User: Which surface of Immunity protein 7, from a polymorphic toxin system of Oryzihumus leptocrescens, does this nanobody cover?

Target: MPAGGHPDPTAYRAVEGRLRAATDRGAVLDDPSDTELLGLLEDIDAGEGSCLIVERLDDRSGQTYVQVLRTEADPGWEVEHRAGSPERHFHTVVGDIESAHHLVAGWALDRPDWLGSVPWTRVEFNP

Starting nanobody: QVQLVESGGGSAQPGGSLRLSCAVSGSDVRINIMGWFRQAPGKQRELVARIRGIDGATNYADSVKGRFTISRDNGWNTVYLQSNSLKPEDSAVYYCNVIASDEDDGRIRDYWGQGTQVTVSS

Expert: It covers a face of beta strands and the adjoining loops. With each chain numbered sequentially, without an antibody scheme, CDR3 runs along target Tyr65 and Gln67, CDR1 reaches target Leu69 and Glu80, and CDR2 lies by target Thr71, Glu72 and Glu78. All structures and outcomes here are computed predictions, untested by experiment.

User: Call the best design so far the reference. What comes of a trial with Asp105Thr and Asp110Asn in CDR3?

Expert: It ranks higher and becomes the reference. Thr105 keeps the backbone hydrogen bond to target Tyr65 and adds one to target Arg82. Asp110 has no steady partner, whereas Asn110 hydrogen-bonds to target Asp24. Removing a negative charge beside that acid plausibly helps, though the substitutions are not tested separately.

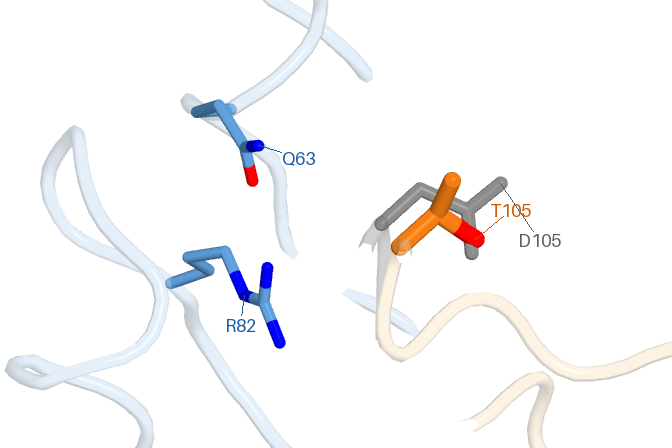
Asp105Thr beside target Gln63 and Arg82, with the old side chain gray, the new one orange and target residues blue. These views use one predicted model apiece and draw its polar contacts as dashes; the text counts only contacts that most of the models share.

User: What about Arg107Lys and Ile108Leu, also in CDR3?

Expert: Predicted binding is improved, and both carry forward. Lys107 preserves arginine's salt bridge to target Glu55 and its packing against target Ile53 and Tyr65, adding a backbone hydrogen bond to the latter. Leu108 trades target Ile53 for Leu69. These similar side chains may simply fit the strands better.

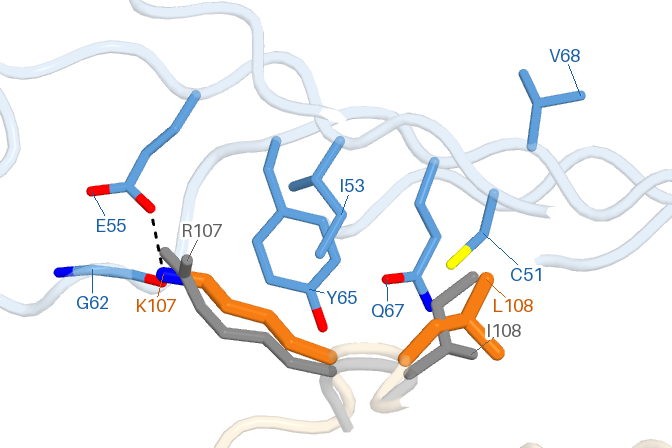
Arg107Lys and Ile108Leu with target Cys51, Ile53, Glu55, Tyr65 and Gln67.

User: And Ile33Val in CDR1, with Ser101Pro and Thr105Tyr in CDR3?

Expert: Predicted binding is essentially unchanged, so the reference stays. Val33 still touches target Leu69 but loses Thr71, and Pro101 meets target Phe125 as serine does. Tyr105 adds contact with target Gly62 and retains the backbone hydrogen bonds, which need no particular side chain.

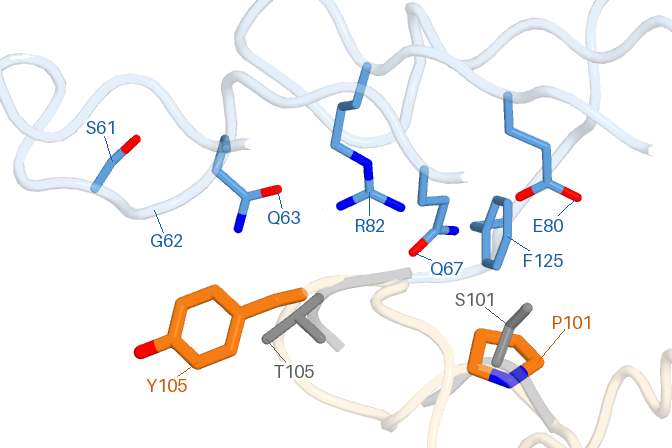
Thr105Tyr and Ser101Pro near target Gly62, Arg82 and Phe125.

User: How do Ser101Met, Thr105Arg and Asn110Arg fare?

Expert: That design ranks far lower and is dropped. Met101 adds contact with target Glu80, Arg105 bonds to the backbone of target Ser61, and Arg110 replaces the hydrogen bond to target Asp24 with a salt bridge. Binder Asn59 loses its packing against target Glu72, but the mostly favorable-looking contacts do not explain so large a fall.

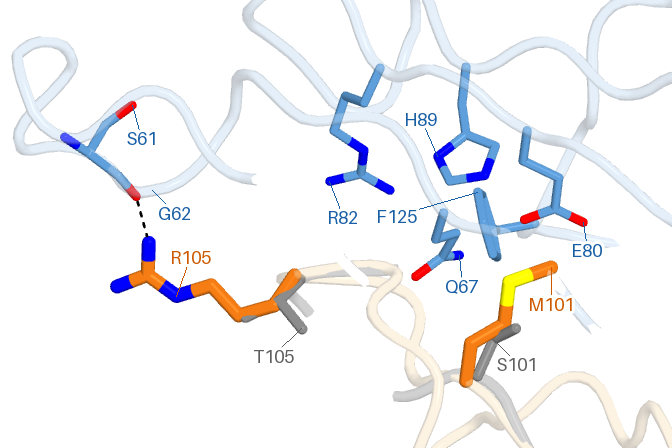
Thr105Arg and Ser101Met with target Ser61, Glu80, Arg82 and Phe125.

User: What happens with Ile33Tyr and Ser101His?

Expert: Predicted binding is reduced, and neither is kept. Tyr33 extends to target Ala73, and His101 gains a hydrogen bond to target Glu80. Meanwhile binder Arg52 leaves target Thr71 and Pro75 for Asp74. The bulky tyrosine, which also lies against Thr71, may be displacing it.

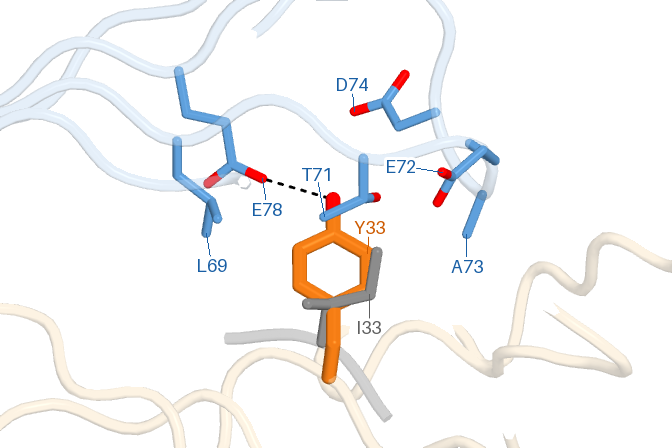
Ile33Tyr among target Leu69, Thr71, Ala73 and Asp74.

User: What about Ala57Ser in CDR2 and Glu103Asp in CDR3?

Expert: The design ranks level with the reference, which stays. Before and after, position 57 only grazes target Ala73, and position 103 brushes target Phe125 and Asn126. Such marginal contacts probably contribute little.

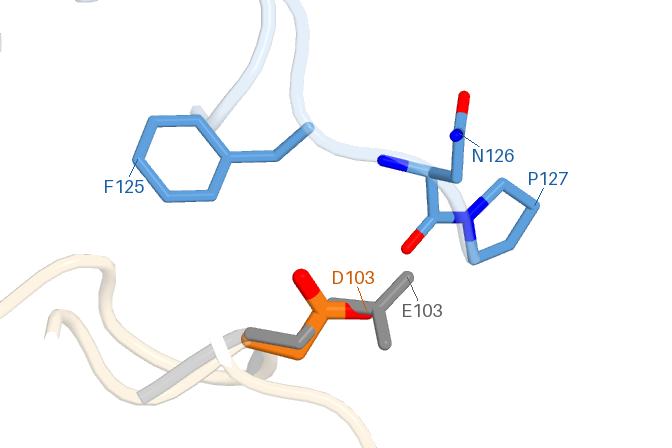
Glu103Asp near target Phe125, Asn126 and Pro127.

User: And Ile99Leu with Asn110His in CDR3?

Expert: This pair ranks lower and is set aside. Ile99 rests against target Leu69, which Leu99 hardly reaches, while His110 keeps the hydrogen bond to target Asp24. Isoleucine's branching may suit this spot better, although the salt bridge from binder Arg50 to target Glu72 also disappears.

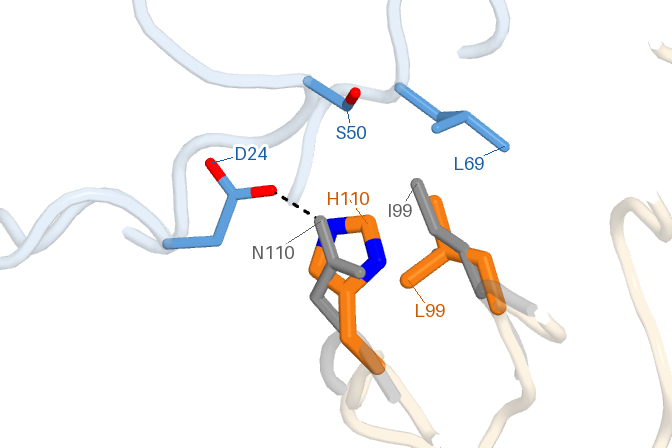
Ile99Leu and Asn110His with target Asp24, Ser50 and Leu69.

User: How does a trial of Ile33Val, Thr58Ile and Thr105Asn turn out?

Expert: It ranks higher, giving a new reference. Val33 loosens contact with target Leu69 and Thr71, position 58 in CDR2 still has no steady partner, and Asn105 keeps threonine's backbone bonds. Those local contacts do not explain the gain. It may be indirect, since binder Arg30 gains contact with target Phe125, and binder Asp104 a backbone hydrogen bond to target Gln63.

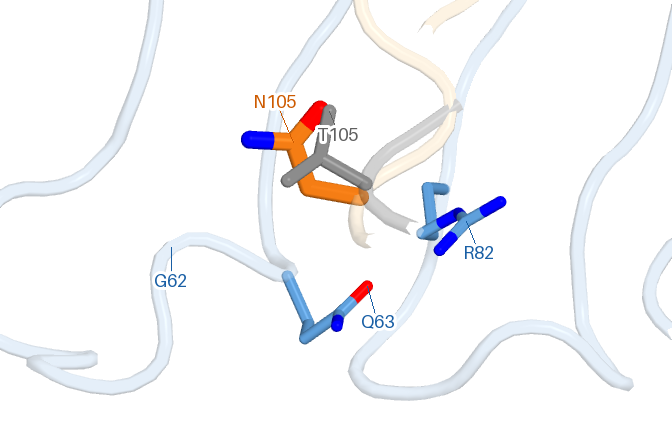
Thr105Asn beside target Gly62, Gln63 and Arg82.

User: What do Asn32Gln in CDR1 and Gly106Glu in CDR3 do?

Expert: Predicted binding is sharply reduced, so the reference holds. Gln32 loses asparagine's contact with target Leu69. Glu106 keeps the backbone bonds to target Tyr65 and Gln67 but presses a side chain against target Arg82 and Phe125. The nanobody shifts, and binder Arg30 loses its salt bridge to target Glu80. Crowding where glycine sat is a plausible cause, though Gln32 may contribute.

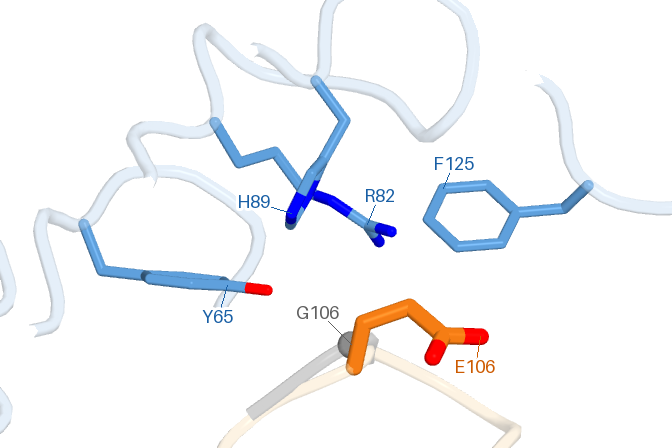
Gly106Glu with target Tyr65, Arg82, His89 and Phe125.

User: What about Arg52Lys and Ile54Leu in CDR2?

Expert: They rank lower and are not kept. Arg52 hydrogen-bonds to target Thr71 and the Pro75 backbone while pairing with target Glu78. Lys52 keeps that salt bridge and adds one to target Asp74, but loses the hydrogen bonds. Leu54 touches target Glu78 and His91 as isoleucine does. This suggests arginine's branched, bond-donating tip matters beyond its charge.

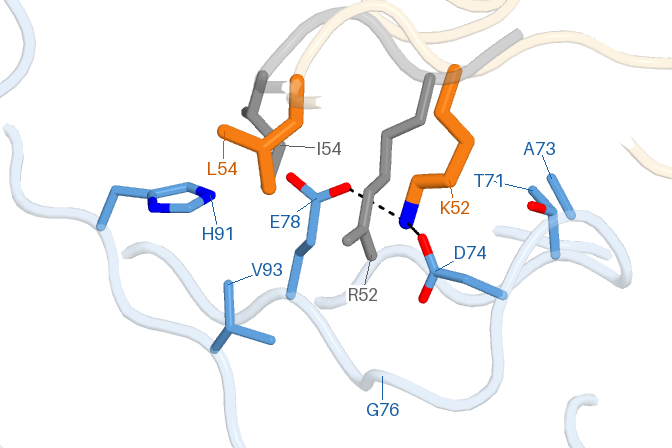
Arg52Lys and Ile54Leu near target Thr71, Asp74, Glu78 and His91.

User: And Asn59Thr in CDR2 with Leu108Ile?

Expert: The ranking is about the same, and the reference remains. Thr59 stays against target Glu72 but loses the hydrogen bond to the target's Ala73 backbone. Ile108 keeps leucine's contacts and adds target Ile53, so this patch seems to accept either hydrophobic shape.

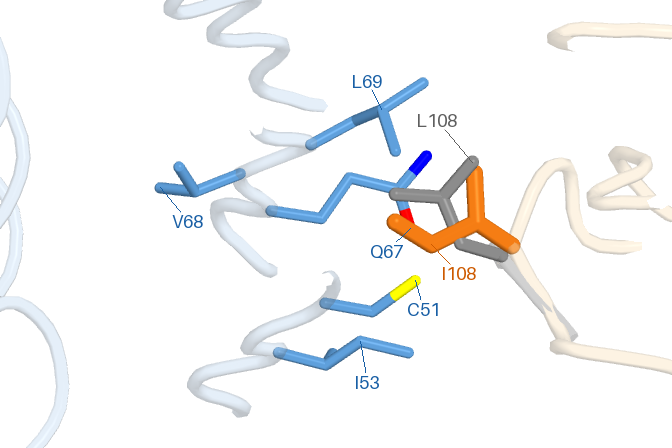
Leu108Ile among target Cys51, Ile53, Gln67 and Leu69.

User: What follows from Ala100Gly, Glu103Gln and Asn105Gln in CDR3?

Expert: Predicted binding is about unchanged, and none carries forward. Position 100 has no stable target contact either way, position 103 remains peripheral, and Gln105 preserves the backbone bonds to target Tyr65 and Arg82. These side chains appear to do little directly.

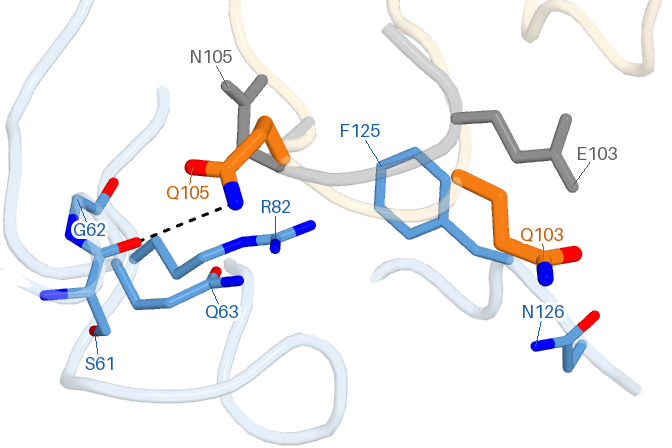
Asn105Gln and Glu103Gln with target Gln63, Arg82, Phe125 and Asn126.

User: How about Asn32His with Asp104Gln?

Expert: This ranks alongside the reference without replacing it. His32 maintains the contact with target Leu69. In CDR3, Gln104 keeps the backbone bond to target Gln63 and adds one to Arg82, so a negative charge at 104 seems dispensable.

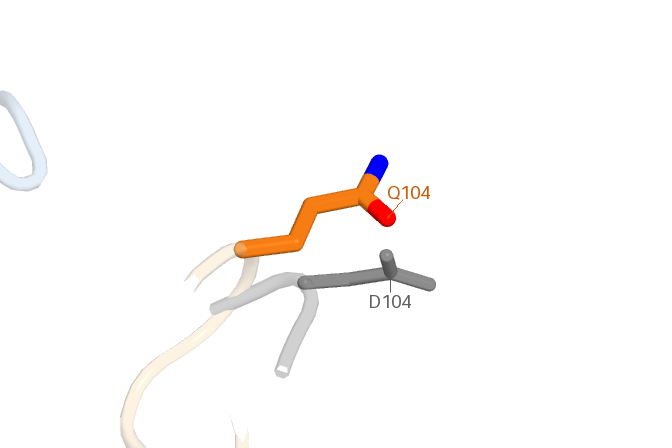
Asp104Gln, with no target residue near enough to be drawn.

User: What is the result of Arg52Tyr and Asp104Thr?

Expert: Predicted binding is reduced, and both are discarded. Tyr52 lies against target Thr71 and Glu72 without arginine's hydrogen bonds or its salt bridge to target Glu78. Thr104 switches its backbone bond from target Gln63 to Arg82. Binder Arg50 also loses its bridge to Glu72, so poorer pairing with this acidic patch is a likely reason.

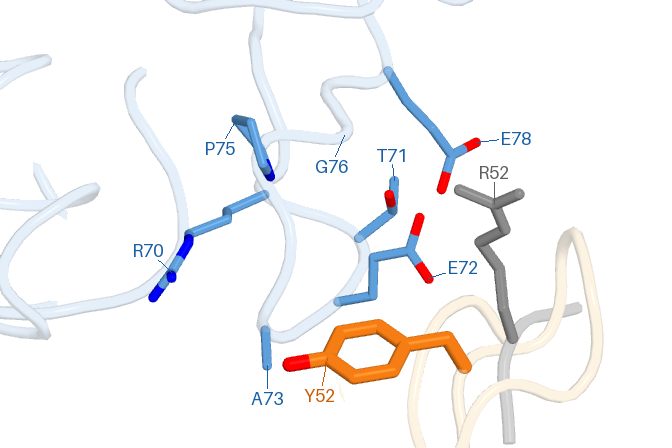
Arg52Tyr beside target Thr71, Glu72, Pro75 and Glu78.

User: And Ile54Val together with Ile99Leu?

Expert: The design ranks lower, leaving the reference in place. The shorter Val54 only skims target Glu78 and His91, and Leu99 gives up isoleucine's close fit against target Cys51 and Leu69. Both designs with Leu99 rank lower, which points toward isoleucine there, though neither isolates the substitution.

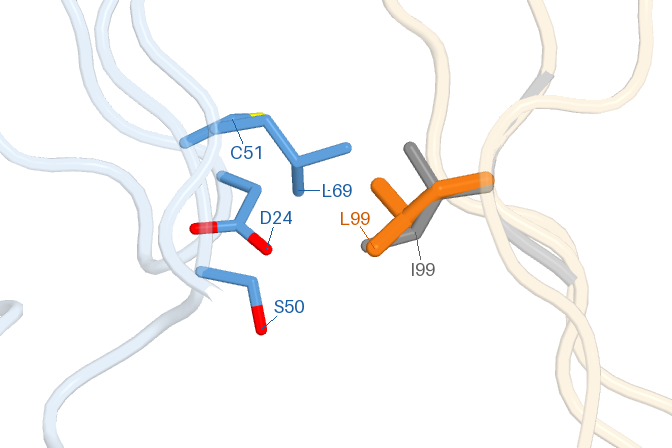
Ile99Leu with target Asp24, Ser50, Cys51 and Leu69.

User: What about Ser101Ala and Asn110Val?

Expert: This trial ranks lower, so neither is adopted. Ala101 still touches target Phe125. Val110 sits against target Asp24 but cannot make asparagine's side-chain hydrogen bond, and a nonpolar group beside that carboxylate may be the cost.

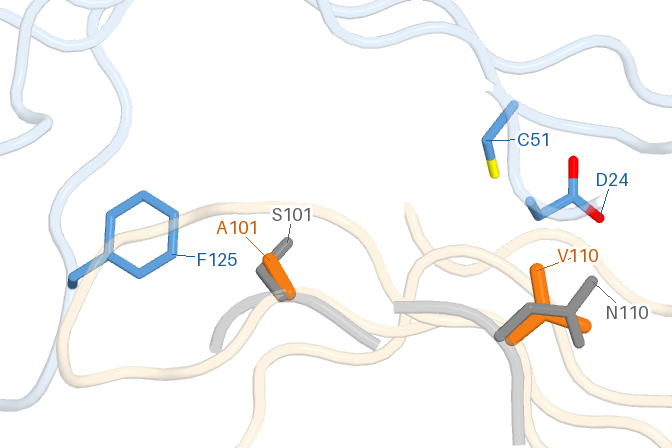
Asn110Val and Ser101Ala near target Asp24, Cys51 and Phe125.

User: How do Arg30Trp in CDR1 and Asp104Glu fare?

Expert: Predicted binding is greatly reduced, and the reference stands. Trp30 keeps contact with target Phe125 but loses target Val123 and the salt bridge to Glu80. Glu104 loses the backbone bond to target Gln63. The missing charge pair is the likelier cause, since that backbone bond also vanishes with Asn59Thr and Leu108Ile at no evident cost.

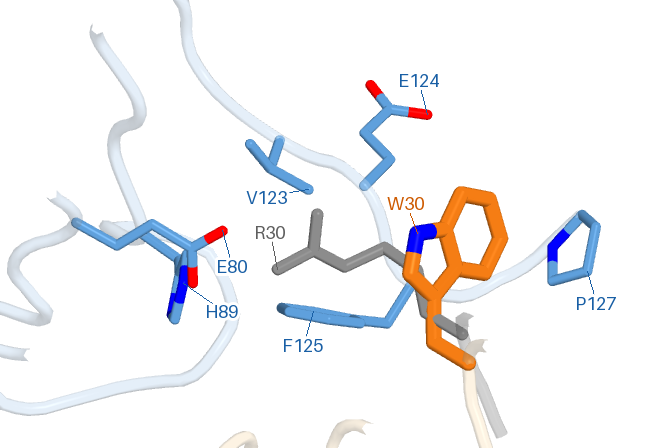
Arg30Trp with target Glu80, Val123 and Phe125.

User: And Arg30Met with Asn59Lys?

Expert: It ranks far lower and is not kept. Met30 preserves the packing against target Val123 and Phe125 but cannot pair with Glu80, suggesting that packing alone is insufficient. Lys59 may share the blame, exchanging asparagine's contacts for a bond to the target's Glu72 backbone. Binder Arg52 also loses its bridge to target Glu78.

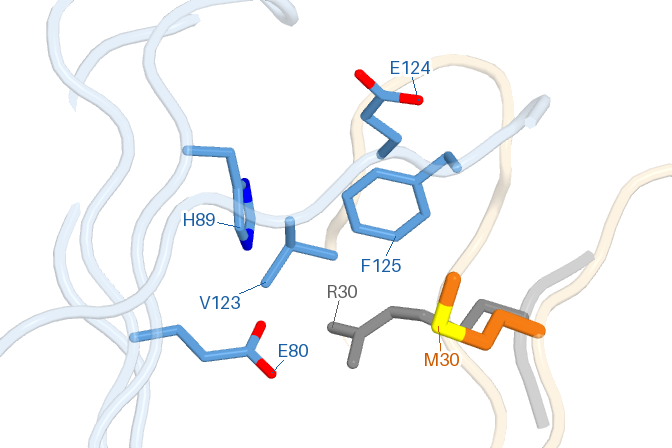
Arg30Met beside target Glu80, His89, Val123 and Phe125.

User: Which design is best overall?

Expert: The reference formed by adding Ile33Val, Thr58Ile and Thr105Asn, which ranks far higher than the start and has a confidently predicted interface. Relative to the start, it carries Ile33Val, Thr58Ile, Asp105Asn, Arg107Lys, Ile108Leu and Asp110Asn.

Its sequence: QVQLVESGGGSAQPGGSLRLSCAVSGSDVRINVMGWFRQAPGKQRELVARIRGIDGAINYADSVKGRFTISRDNGWNTVYLQSNSLKPEDSAVYYCNVIASDEDNGKLRNYWGQGTQVTVSS

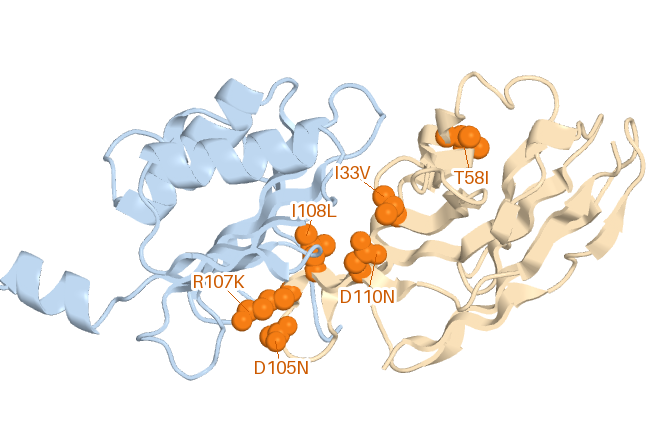
The whole final complex, with the target pale blue, the binder pale orange and side chains that differ from the start as orange spheres.

User: So what does this target want from a binder?

Expert: The predictions favor positive side chains matched to its glutamates: binder Arg30 with target Glu80, binder Arg50 with Glu72, binder Arg52 with Glu78, and binder Lys107 with Glu55. They also favor a CDR3 whose backbone, from 104 to 108, hydrogen-bonds to target Gln63, Tyr65, Gln67 and Arg82, with glycine at 106.

Branched hydrophobic residues supply the packing, with binder Ile99 and either leucine or isoleucine at 108 over target Cys51 and Leu69, and binder Ile54 against target His91. Beside target Asp24, neutral, polar Asn110 is preferred. Binder positions 57, 103 and 105 tolerate some variety.

Because the substitutions come in groups, these preferences are inferences. They argue against replacing Arg30 or Arg52, loosening the fit at 54 or 99, adding bulk at 33 or 106, and putting a charged or nonpolar side chain at 110.